# An antibody Fv against a Halococcus phage repressor

A leucine sits between a cysteine and an asparagine in a short helix of the Halococcus phage repressor protein, with loops on either side. That stretch and its surroundings were the setting for this run with an antibody Fv. Every structure and binding outcome here came from computational prediction, not measurement.

Target: MDYPILQFLADLDGYWIKPASMCLNLPYGRQAVASHCATLAEHGLVERHTDVAAYRIVEKGRAYLQNELSVEDLRETSDENDKDEDEDGDESG

Starting Fv: VH: EVQLVQSGAEVKKPGESLKISCKGSGYDFTDYFIGWVRQMPGKGLEWMGFIWLEPGYANYAPSFQGQVTISADKSISTAYLQWSSLKASDTAMYYCARITDEDDSFFFDSWGQGTLVTVSS VL: DIQMTQSPSSLSASVGDRVTITCRASQSINDDLAWYQQKPGKAPKLLIYAADTLQSGVPSRFSGSGSGTDFTLTISSLQPEDFATYYCQQRYGGTFTFGQGTKVEIK

A model of the two together, with the target as the first chain:
């Protein structure tokens, strides 16, 4: 589900798309699309509009589709978040 | 007032091409979808597909995929339904309808008057 | 594909009767269902969307109910102008499927 949603947003790059509009063009339910869009936004692959529940692809999402982001690149981002200063006991940053 | 005005009735022969039109007025044409619905003589309604006008993205019912082309010209607020080679079984009434996203509920809220296509063998 | 089955295919009723038309989806479509009225020689007209929401300008004798797979259109007191064919229509998951229609004839 995530890859078809991300590809659809990439095909419509520059447009803010509501989950309801995506489900008219993809074989998924509206609630499932909305949940997956929120997850894609949490991973920094799409951005959510400030005023409405609408999404568009960002550079990281485009790179992911084109295989410019490896699993390690995504894991390193997550590891940096998990290895906050509290875990290391070094509050340098 | 929202209006969808379709092109006039057509009488064609098998193998001929055809492009029928649906012109919208009274609203921002590019903010919506236009759907096409077939009704064969004495039969029910069959959705054929729709076009998302802003990006020009078309989607088709499986039974109509590859059978027709749905397109639009945003500059004149017009959607099109096109056949490259008509069959006698294409004889039907064809409606266009606007798909609204009011409250994220998509439904056919405005319909054109219909275009009767007759394909005589 | 999601199949939509209407029942009955046709019915005859008298002015003032309560009429009930049902629509069944082959899988759950939540409340993504609309009802349309079509009179002979005319384009369809939207009556109800989101299973139970009455479209503006539609008489209050029309109502819809249901969710999931089973839906009902009710006309509480049939009027002469309600002679028509009624269609349900789902719009779940990128498809728009109509039921086969229910013809309502005034007896």
């Amino acid at each position: 589900m995530d890859y078809p949603i991300l590809q659809f947003l990439a095909d419509l790059d520059g447009y803010w798309i509501k989950p309801a509009s995506m489900c008219l063009n993809l074989p998924y339910g509206r609630q499932a699309v909305a949940s997956h869009c929120a997850t894609l936004a949490e991973h920094g692959l799409v951005e959510r509009h400030t005023d409405v529940a609408a999404y568009r692809i960002v550079e990281k999402g485009r790179a992911y589709l084109q295989n410019e982001l490896s699993v390690e690149d995504l894991r390193e981002t997550s590891d940096e978040n998990d290895k906050d200063e509290d875990e290391d006991g070094d509050e340098s940053g | 007032e929202v209006q969808l005005v379709q092109s006039g009735a057509e009488v064609k022969k098998p193998g001929e091409s055809l492009k029928i039109s649906c012109k919208g007025s009274g609203y921002d044409f590019t903010d919506y979808f236009i759907g096409w619905v077939r009704q064969m003589p004495g039969k029910g309604l069959e959705w054929m597909g729709f076009i998302w006008l802003e990006p020009g993205y078309a989607n088709y019912a499986p039974s109509f995929q590859g059978q027709v082309t749905i397109s639009a010209d945003k500059s004149i607020s017009t959607a099109y339904l096109q056949w490259s080679s008509l069959k006698a079984s294409d004889t039907a009434m064809y409606y266009c309808a606007r798909i609204t996203d009011e409250d994220d509920s998509f439904f056919f809220d405005s319909w054109g008057q219909g275009t009767l296509v007759t394909v005589s063998s | 594909d999601i199949q939509m089955t209407q029942s009955p295919s046709s019915l005859s009723a008298s002015v003032g009767d309560r009429v009930t038309i049902t629509c069944r989806a082959s899988q759950s479509i939540n409340d993504d269902l609309a009802w349309y009225q079509q009179k002979p020689g005319k384009a369809p007209k939207l009556l109800i969307y989101a299973a139970d929401t009455l479209q503006s300008g539609v008489p209050s004798r029309f109502s819809g109910s249901g969710s999931g797979t089973d839906f009902t259109l009710t006309i509480s007191s049939l009027q002469p102008e309600d002679f028509a064919t009624y269609y349900c229509q789902q719009r779940y998951g990128g498809t728009f499927t109509f039921g086969q229609g229910t013809k309502v004839e005034i007896k």

Antibody numbering is sequential along each chain. Fv residues are marked heavy-chain or light-chain, and all others belong to the target. The parent sequence means the best design so far. The starting Fv could not be placed on the target with confidence.

## Across the CDR loops

If I had to sum up the prediction for heavy-chain F33K, Y57R and D104R with light-chain G93H in a word, it would be worse. The substitutions made the loops more positive, but neither design docked reliably, so no contacts explained the result.

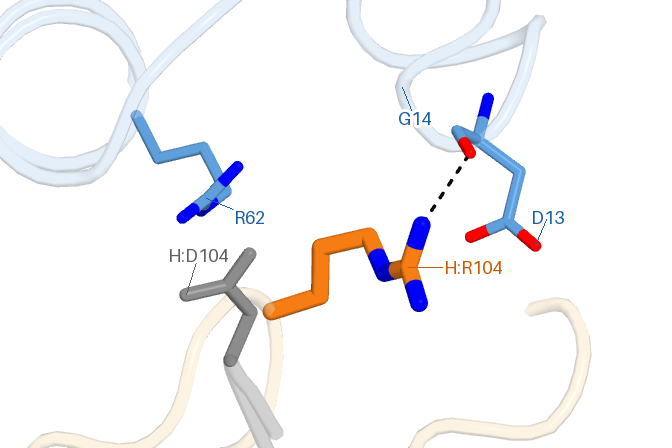
Heavy-chain D104R near Asp13, Gly14 and Arg62, with the old binder overlaid on the new pose, the old side chain gray, the new orange and target residues blue. In every panel, a dashed line is a polar contact in that particular model; the text follows the consensus of the predictions, so the two can differ.

A variant with heavy-chain F33R, P55F and Y57R and light-chain G94R was built from the same parent, and was predicted to be the weaker binder. It also added positive charge and also lacked a dependable pose, leaving the cause open.

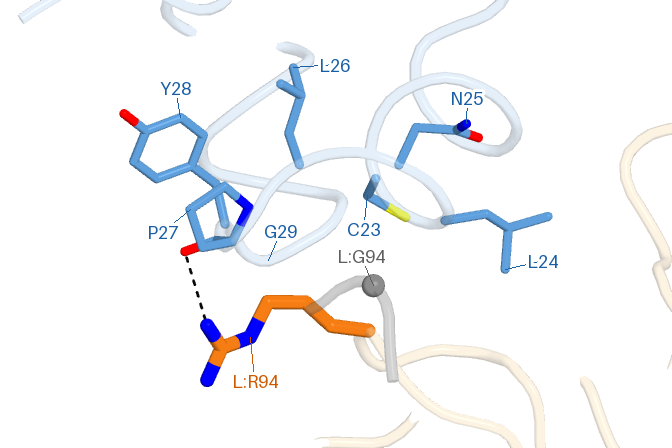
Light-chain G94R beside the target stretch from Cys23 to Gly29.

The predicted affinity conferred by heavy-chain W52M and D103Q with light-chain G93F exceeded that of the parent sequence. A defined pose emerged, with heavy-chain Met52 against Ser21 and light-chain Phe93 against Pro27, while heavy-chain Gln103 had no consistent partner. Flexible methionine may have fitted the helix more easily than tryptophan, though no substitution was isolated. This variant became the parent.

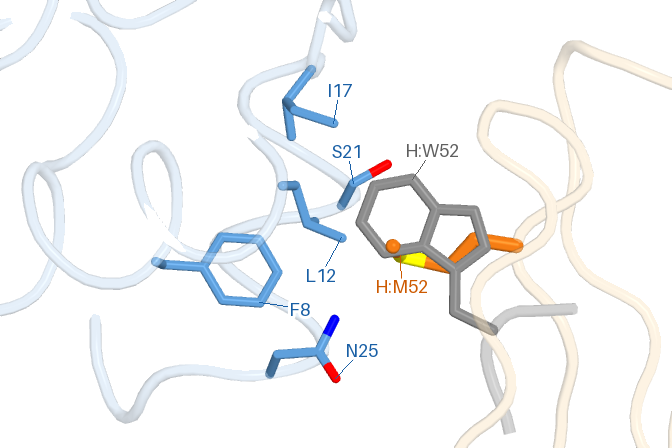
Heavy-chain W52M among Phe8, Leu12, Ile17, Ser21 and Asn25.

## The helix from Ala20 to Asn25

Relative to the new parent, heavy-chain D31Y and F33R made the Fv a far poorer predicted binder. In CDR-H1, heavy-chain Asp31 had formed a salt bridge with Lys18, and heavy-chain Phe33 had rested on Ala20, Ser21 and Leu24. The pose became uncertain, plausibly because a charge pair was removed and arginine was brought to a largely nonpolar surface.

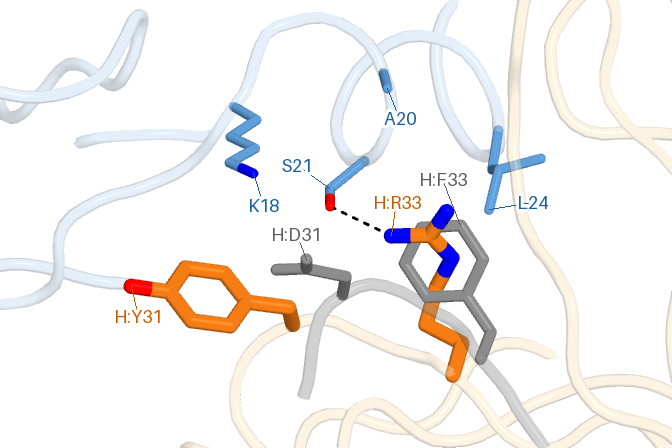
Heavy-chain F33R and D31Y near Lys18, Ala20, Ser21 and Leu24.

For heavy-chain F33Y and F106Y with light-chain G94A, the predicted call was reduced binding. Both phenylalanines had touched Leu24, the CDR-H3 one also reaching Cys23, and light-chain Gly94 had made a backbone-to-backbone hydrogen bond with Leu24. The variant had no reliable placement. Even added hydroxyls and a methyl may have crowded this spot.

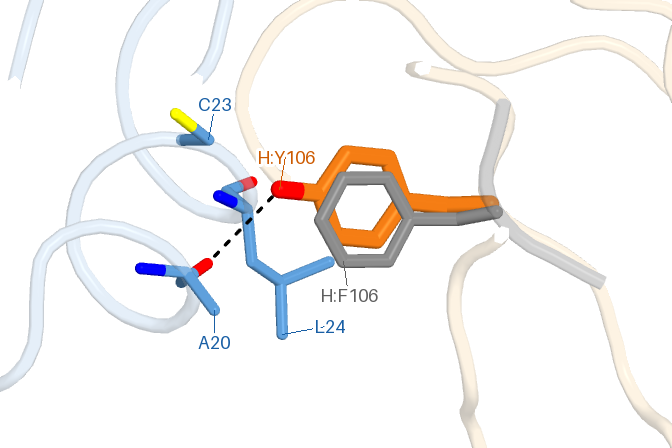
Heavy-chain F106Y beside Ala20, Cys23 and Leu24.

The expected effect of heavy-chain D31F, E54L and F106I on affinity was detrimental. Heavy-chain Glu54 had had no regular contact, but the other substitutions removed the acid paired with Lys18 and the ring covering Cys23 and Leu24. Either loss could explain why docking became uncertain.

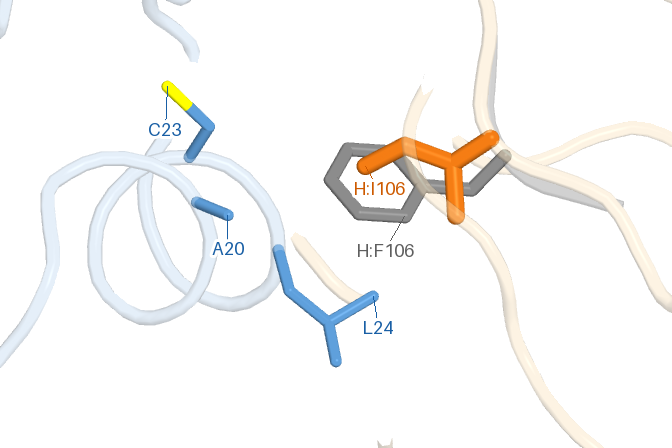
Heavy-chain F106I, overlaid on the earlier design's pose, near Ala20, Cys23 and Leu24.

In a word or two, heavy-chain Y57K with light-chain G94L was predicted to be far worse. Heavy-chain Tyr57 had leaned on Leu12, a poor partner for a charged lysine. In CDR-L3, leucine may have obstructed the close backbone approach to Leu24 that glycine allowed. No trustworthy pose remained to separate these explanations.

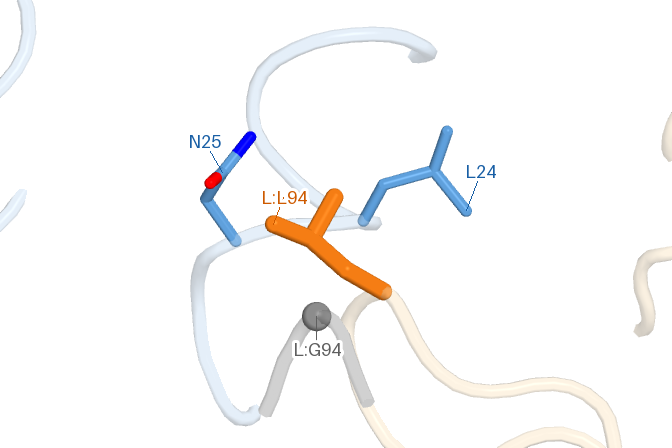
Light-chain G94L next to Leu24 and Asn25.

## CDR-H2 and CDR-L3, on either side of the helix

The variant carrying heavy-chain M52L, P55M and D101E was modelled as much the weaker binder. In the parent, those positions had met Ser21, the Tyr15 and Ile17 pair, and Arg30, the last through a salt bridge. Hydrophobicity and charge were preserved, yet the pose was no longer secure, suggesting that shape and reach mattered too.

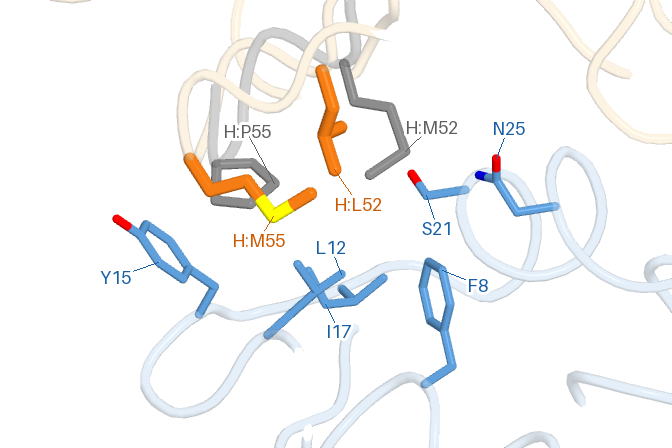
Heavy-chain P55M and M52L facing Leu12, Tyr15, Ile17 and Ser21.

The computed affinity conferred by heavy-chain M52A with light-chain R91H and G94H trailed the parent's by a wide margin. Alanine shortened the side chain that had reached Ser21. Light-chain Arg91 had touched Leu24 and hydrogen-bonded to the Cys23 backbone, while light-chain Gly94 had bonded to the Leu24 backbone. With docking unresolved, I could not apportion the loss.

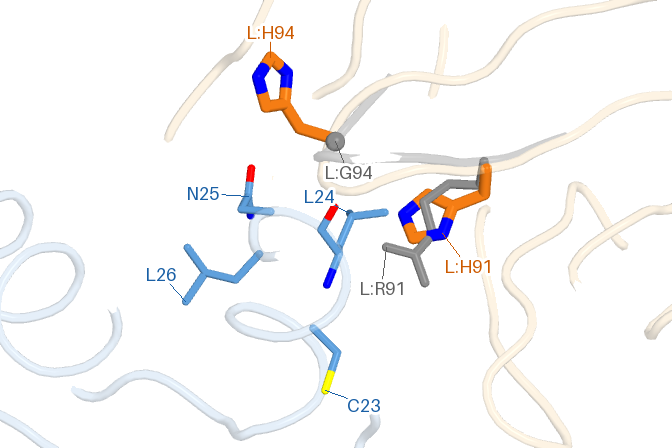
Light-chain R91H and G94H, overlaid on the earlier design's pose, beside Cys23, Leu24, Asn25 and Leu26.

Relative to the parent sequence, heavy-chain F33V and P55F made the Fv a far better predicted binder. Heavy-chain Val33 kept Leu24 but gave up Ala20 and Ser21, and heavy-chain Phe55 added Leu12 to the proline's contacts with Tyr15 and Ile17. Nearby, heavy-chain Met52 shifted from Ser21 to Leu24, heavy-chain Tyr57 reached Phe8 and heavy-chain Phe50 met Asn25. The Lys18 salt bridge and the contact of heavy-chain Asp104 with Gly29 were lost.

I inferred that the smaller valine and larger ring together seated CDR-H2 better on the hydrophobic surface. P55F had earlier appeared in a losing variant, so its context probably mattered. Both substitutions were carried forward.

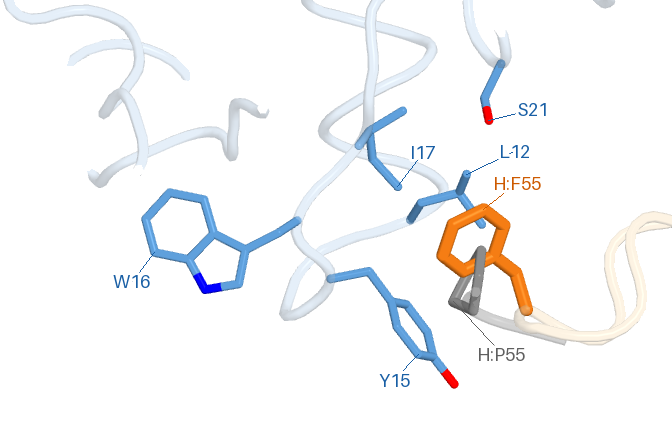
Heavy-chain P55F near Leu12, Tyr15, Trp16, Ile17 and Ser21.

For heavy-chain Y32L and L53V with light-chain R91H and F93A, the predicted call was enhanced binding. Neither heavy-chain position held a steady contact before or after. Light-chain His91 touched Leu24 and hydrogen-bonded to its backbone, replacing arginine's bond to Cys23. Light-chain Ala93 met Leu26 as well as Pro27, and light-chain Tyr92 joined it on Pro27. The Lys18 salt bridge returned, and heavy-chain Asp104 bonded to the Arg30 backbone.

Smaller side chains may have let CDR-L3 settle closer, and R91H was evidently tolerated in this company. All four substitutions entered the parent sequence.

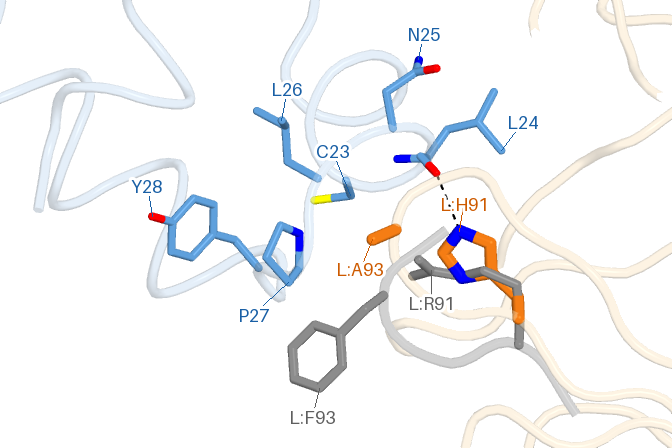
Light-chain R91H and F93A along the target stretch from Cys23 to Tyr28.

## The patch around Leu12, Tyr15 and Ile17

The expected effect of heavy-chain F50W, M52T and F55I with light-chain G94Y was strongly detrimental to affinity. In the parent, all but heavy-chain Phe55 had contacted Leu24, and that ring had spanned Leu12, Tyr15 and Ile17. The variant could not be positioned reliably. It may have put too much bulk around Leu24 while covering too little of the neighboring patch.

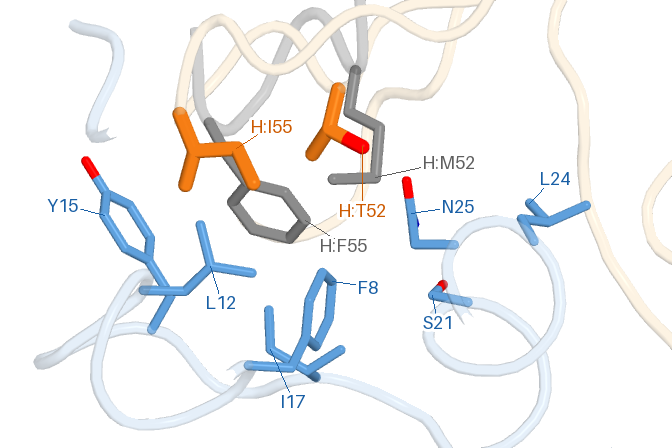
Heavy-chain F55I and M52T near Leu12, Tyr15, Ile17, Ser21 and Leu24.

Summed up briefly, the prediction for heavy-chain F55I, Y57D and F106Y was much worse. The original rings had covered Phe8, Leu12, Tyr15 and Ile17 from CDR-H2, and Cys23 and Leu24 from CDR-H3. No convincing pose survived. Aspartate against Phe8 and Leu12 seemed especially unsuitable, since burying a charge is costly, but it was not tried alone.

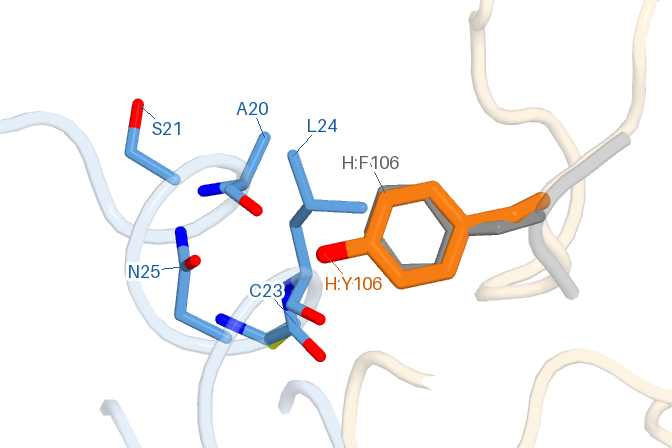
Heavy-chain F106Y, overlaid on the earlier design's pose, near Ala20, Cys23 and Leu24.

A variant with heavy-chain F50Y, F55W and F106Y and light-chain A93L was built from that parent, and was predicted to be far the weaker binder. Heavy-chain Trp55 kept the same partners. Heavy-chain Tyr50 gained hydrogen bonds to the Leu24 and Asn25 backbone, and heavy-chain Tyr106 to Arg30 and the Ala20 backbone, though it left Cys23. Light-chain Leu93 traded Leu26 and Pro27 for Tyr28, while heavy-chain Met52 lost Leu24 and light-chain Tyr92 lost Pro27. The new hydrogen bonds apparently did not repay the disturbed packing.

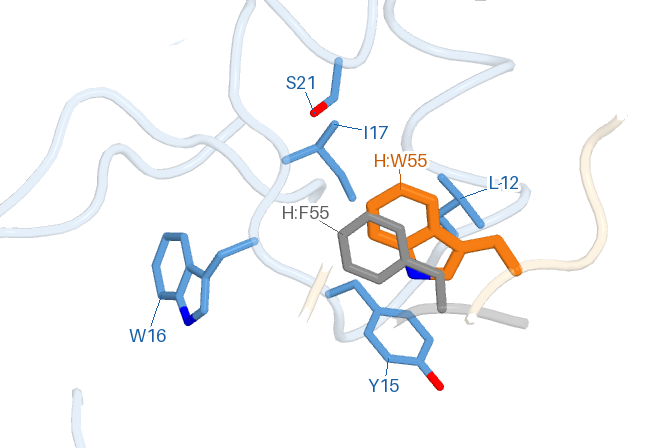
Heavy-chain F55W near Leu12, Tyr15, Trp16, Ile17 and Ser21.

## The rim at Lys18 and Arg30

The modelled affinity conferred by heavy-chain E102D and S105A fell short of the parent's. Neither CDR-H3 position touched the target consistently, before or after. Heavy-chain Asp104 gained a salt bridge with Arg30, while heavy-chain Asp31 lost its bridge with Lys18. That exchange did not clearly explain the decline.

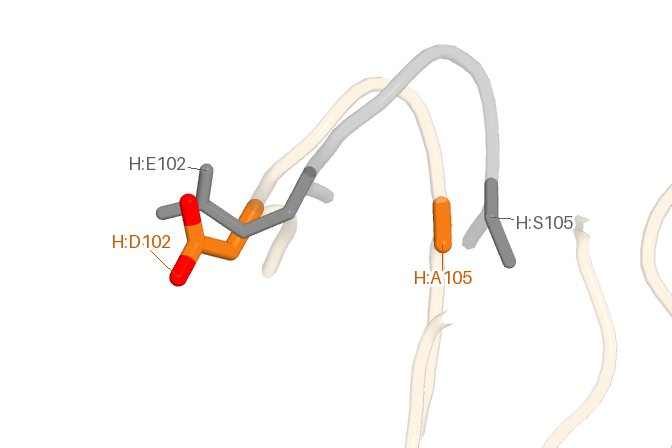
Heavy-chain E102D and S105A, with no target residue close enough to be drawn.

Relative to the parent, heavy-chain D31E, F50I and F55Y with light-chain A93M made a poorer predicted binder. Heavy-chain Glu31 kept the Lys18 salt bridge but not the packing, and the other two heavy-chain positions kept their partners. Heavy-chain Asp104 swapped its Arg30 backbone bond for a salt bridge, and heavy-chain Tyr57 and Phe106 picked up Asn25 and Ala20, respectively. However, light-chain Met93 held only Pro27, light-chain Tyr92 left Pro27, and light-chain Gly94 lost its bond to Leu24. I suspected that methionine had displaced CDR-L3.

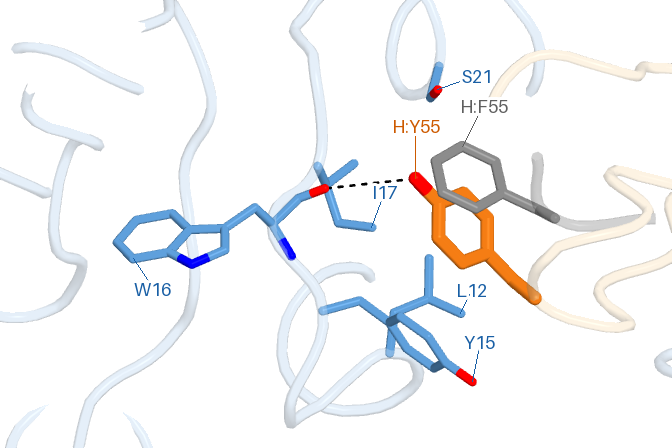
Heavy-chain F55Y near Leu12, Tyr15, Trp16, Ile17 and Ser21.

## The assembled interface

The best design overall carried heavy-chain Y32L, F33V, W52M, L53V, P55F and D103Q, with light-chain R91H and G93A. It was predicted to bind far better than the starting Fv, with a confidently modelled interface.

Final Fv: VH: EVQLVQSGAEVKKPGESLKISCKGSGYDFTDLVIGWVRQMPGKGLEWMGFIMVEFGYANYAPSFQGQVTISADKSISTAYLQWSSLKASDTAMYYCARITDEQDSFFFDSWGQGTLVTVSS VL: DIQMTQSPSSLSASVGDRVTITCRASQSINDDLAWYQQKPGKAPKLLIYAADTLQSGVPSRFSGSGSGTDFTLTISSLQPEDFATYYCQQHYAGTFTFGQGTKVEIK

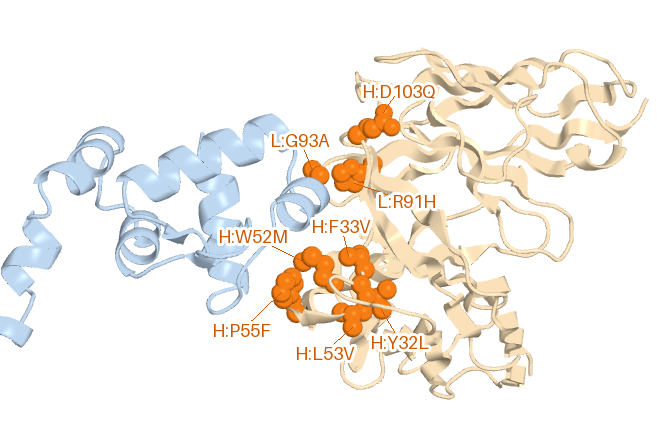
The whole final complex, with the target pale blue, the Fv pale orange and side chains that differ from the start as orange spheres.

The predictions favored enclosing Leu24 with nonpolar side chains: heavy-chain Val33, Phe50, Met52 and Phe106, and light-chain Phe96. Its backbone took hydrogen bonds from light-chain His91 and Gly94. They also favored aromatic rings on the adjacent hydrophobic patch, heavy-chain Phe55 over Leu12, Tyr15 and Ile17, and heavy-chain Tyr57 over Phe8 and Leu12. Small light-chain Ala93 suited Leu26 and Pro27, with light-chain Tyr92 alongside. Acids belonged at the rim, heavy-chain Asp31 by Lys18 and heavy-chain Asp104 by Arg30.

Because substitutions always came in groups, the cautions are inferences. The predictions disfavored charge at heavy-chain positions 33 and 57, replacing heavy-chain Phe106, any side chain at light-chain position 94, and enlarging light-chain Ala93. Extra polar contacts were not favored when they came at the expense of close packing around Leu24 and Pro27.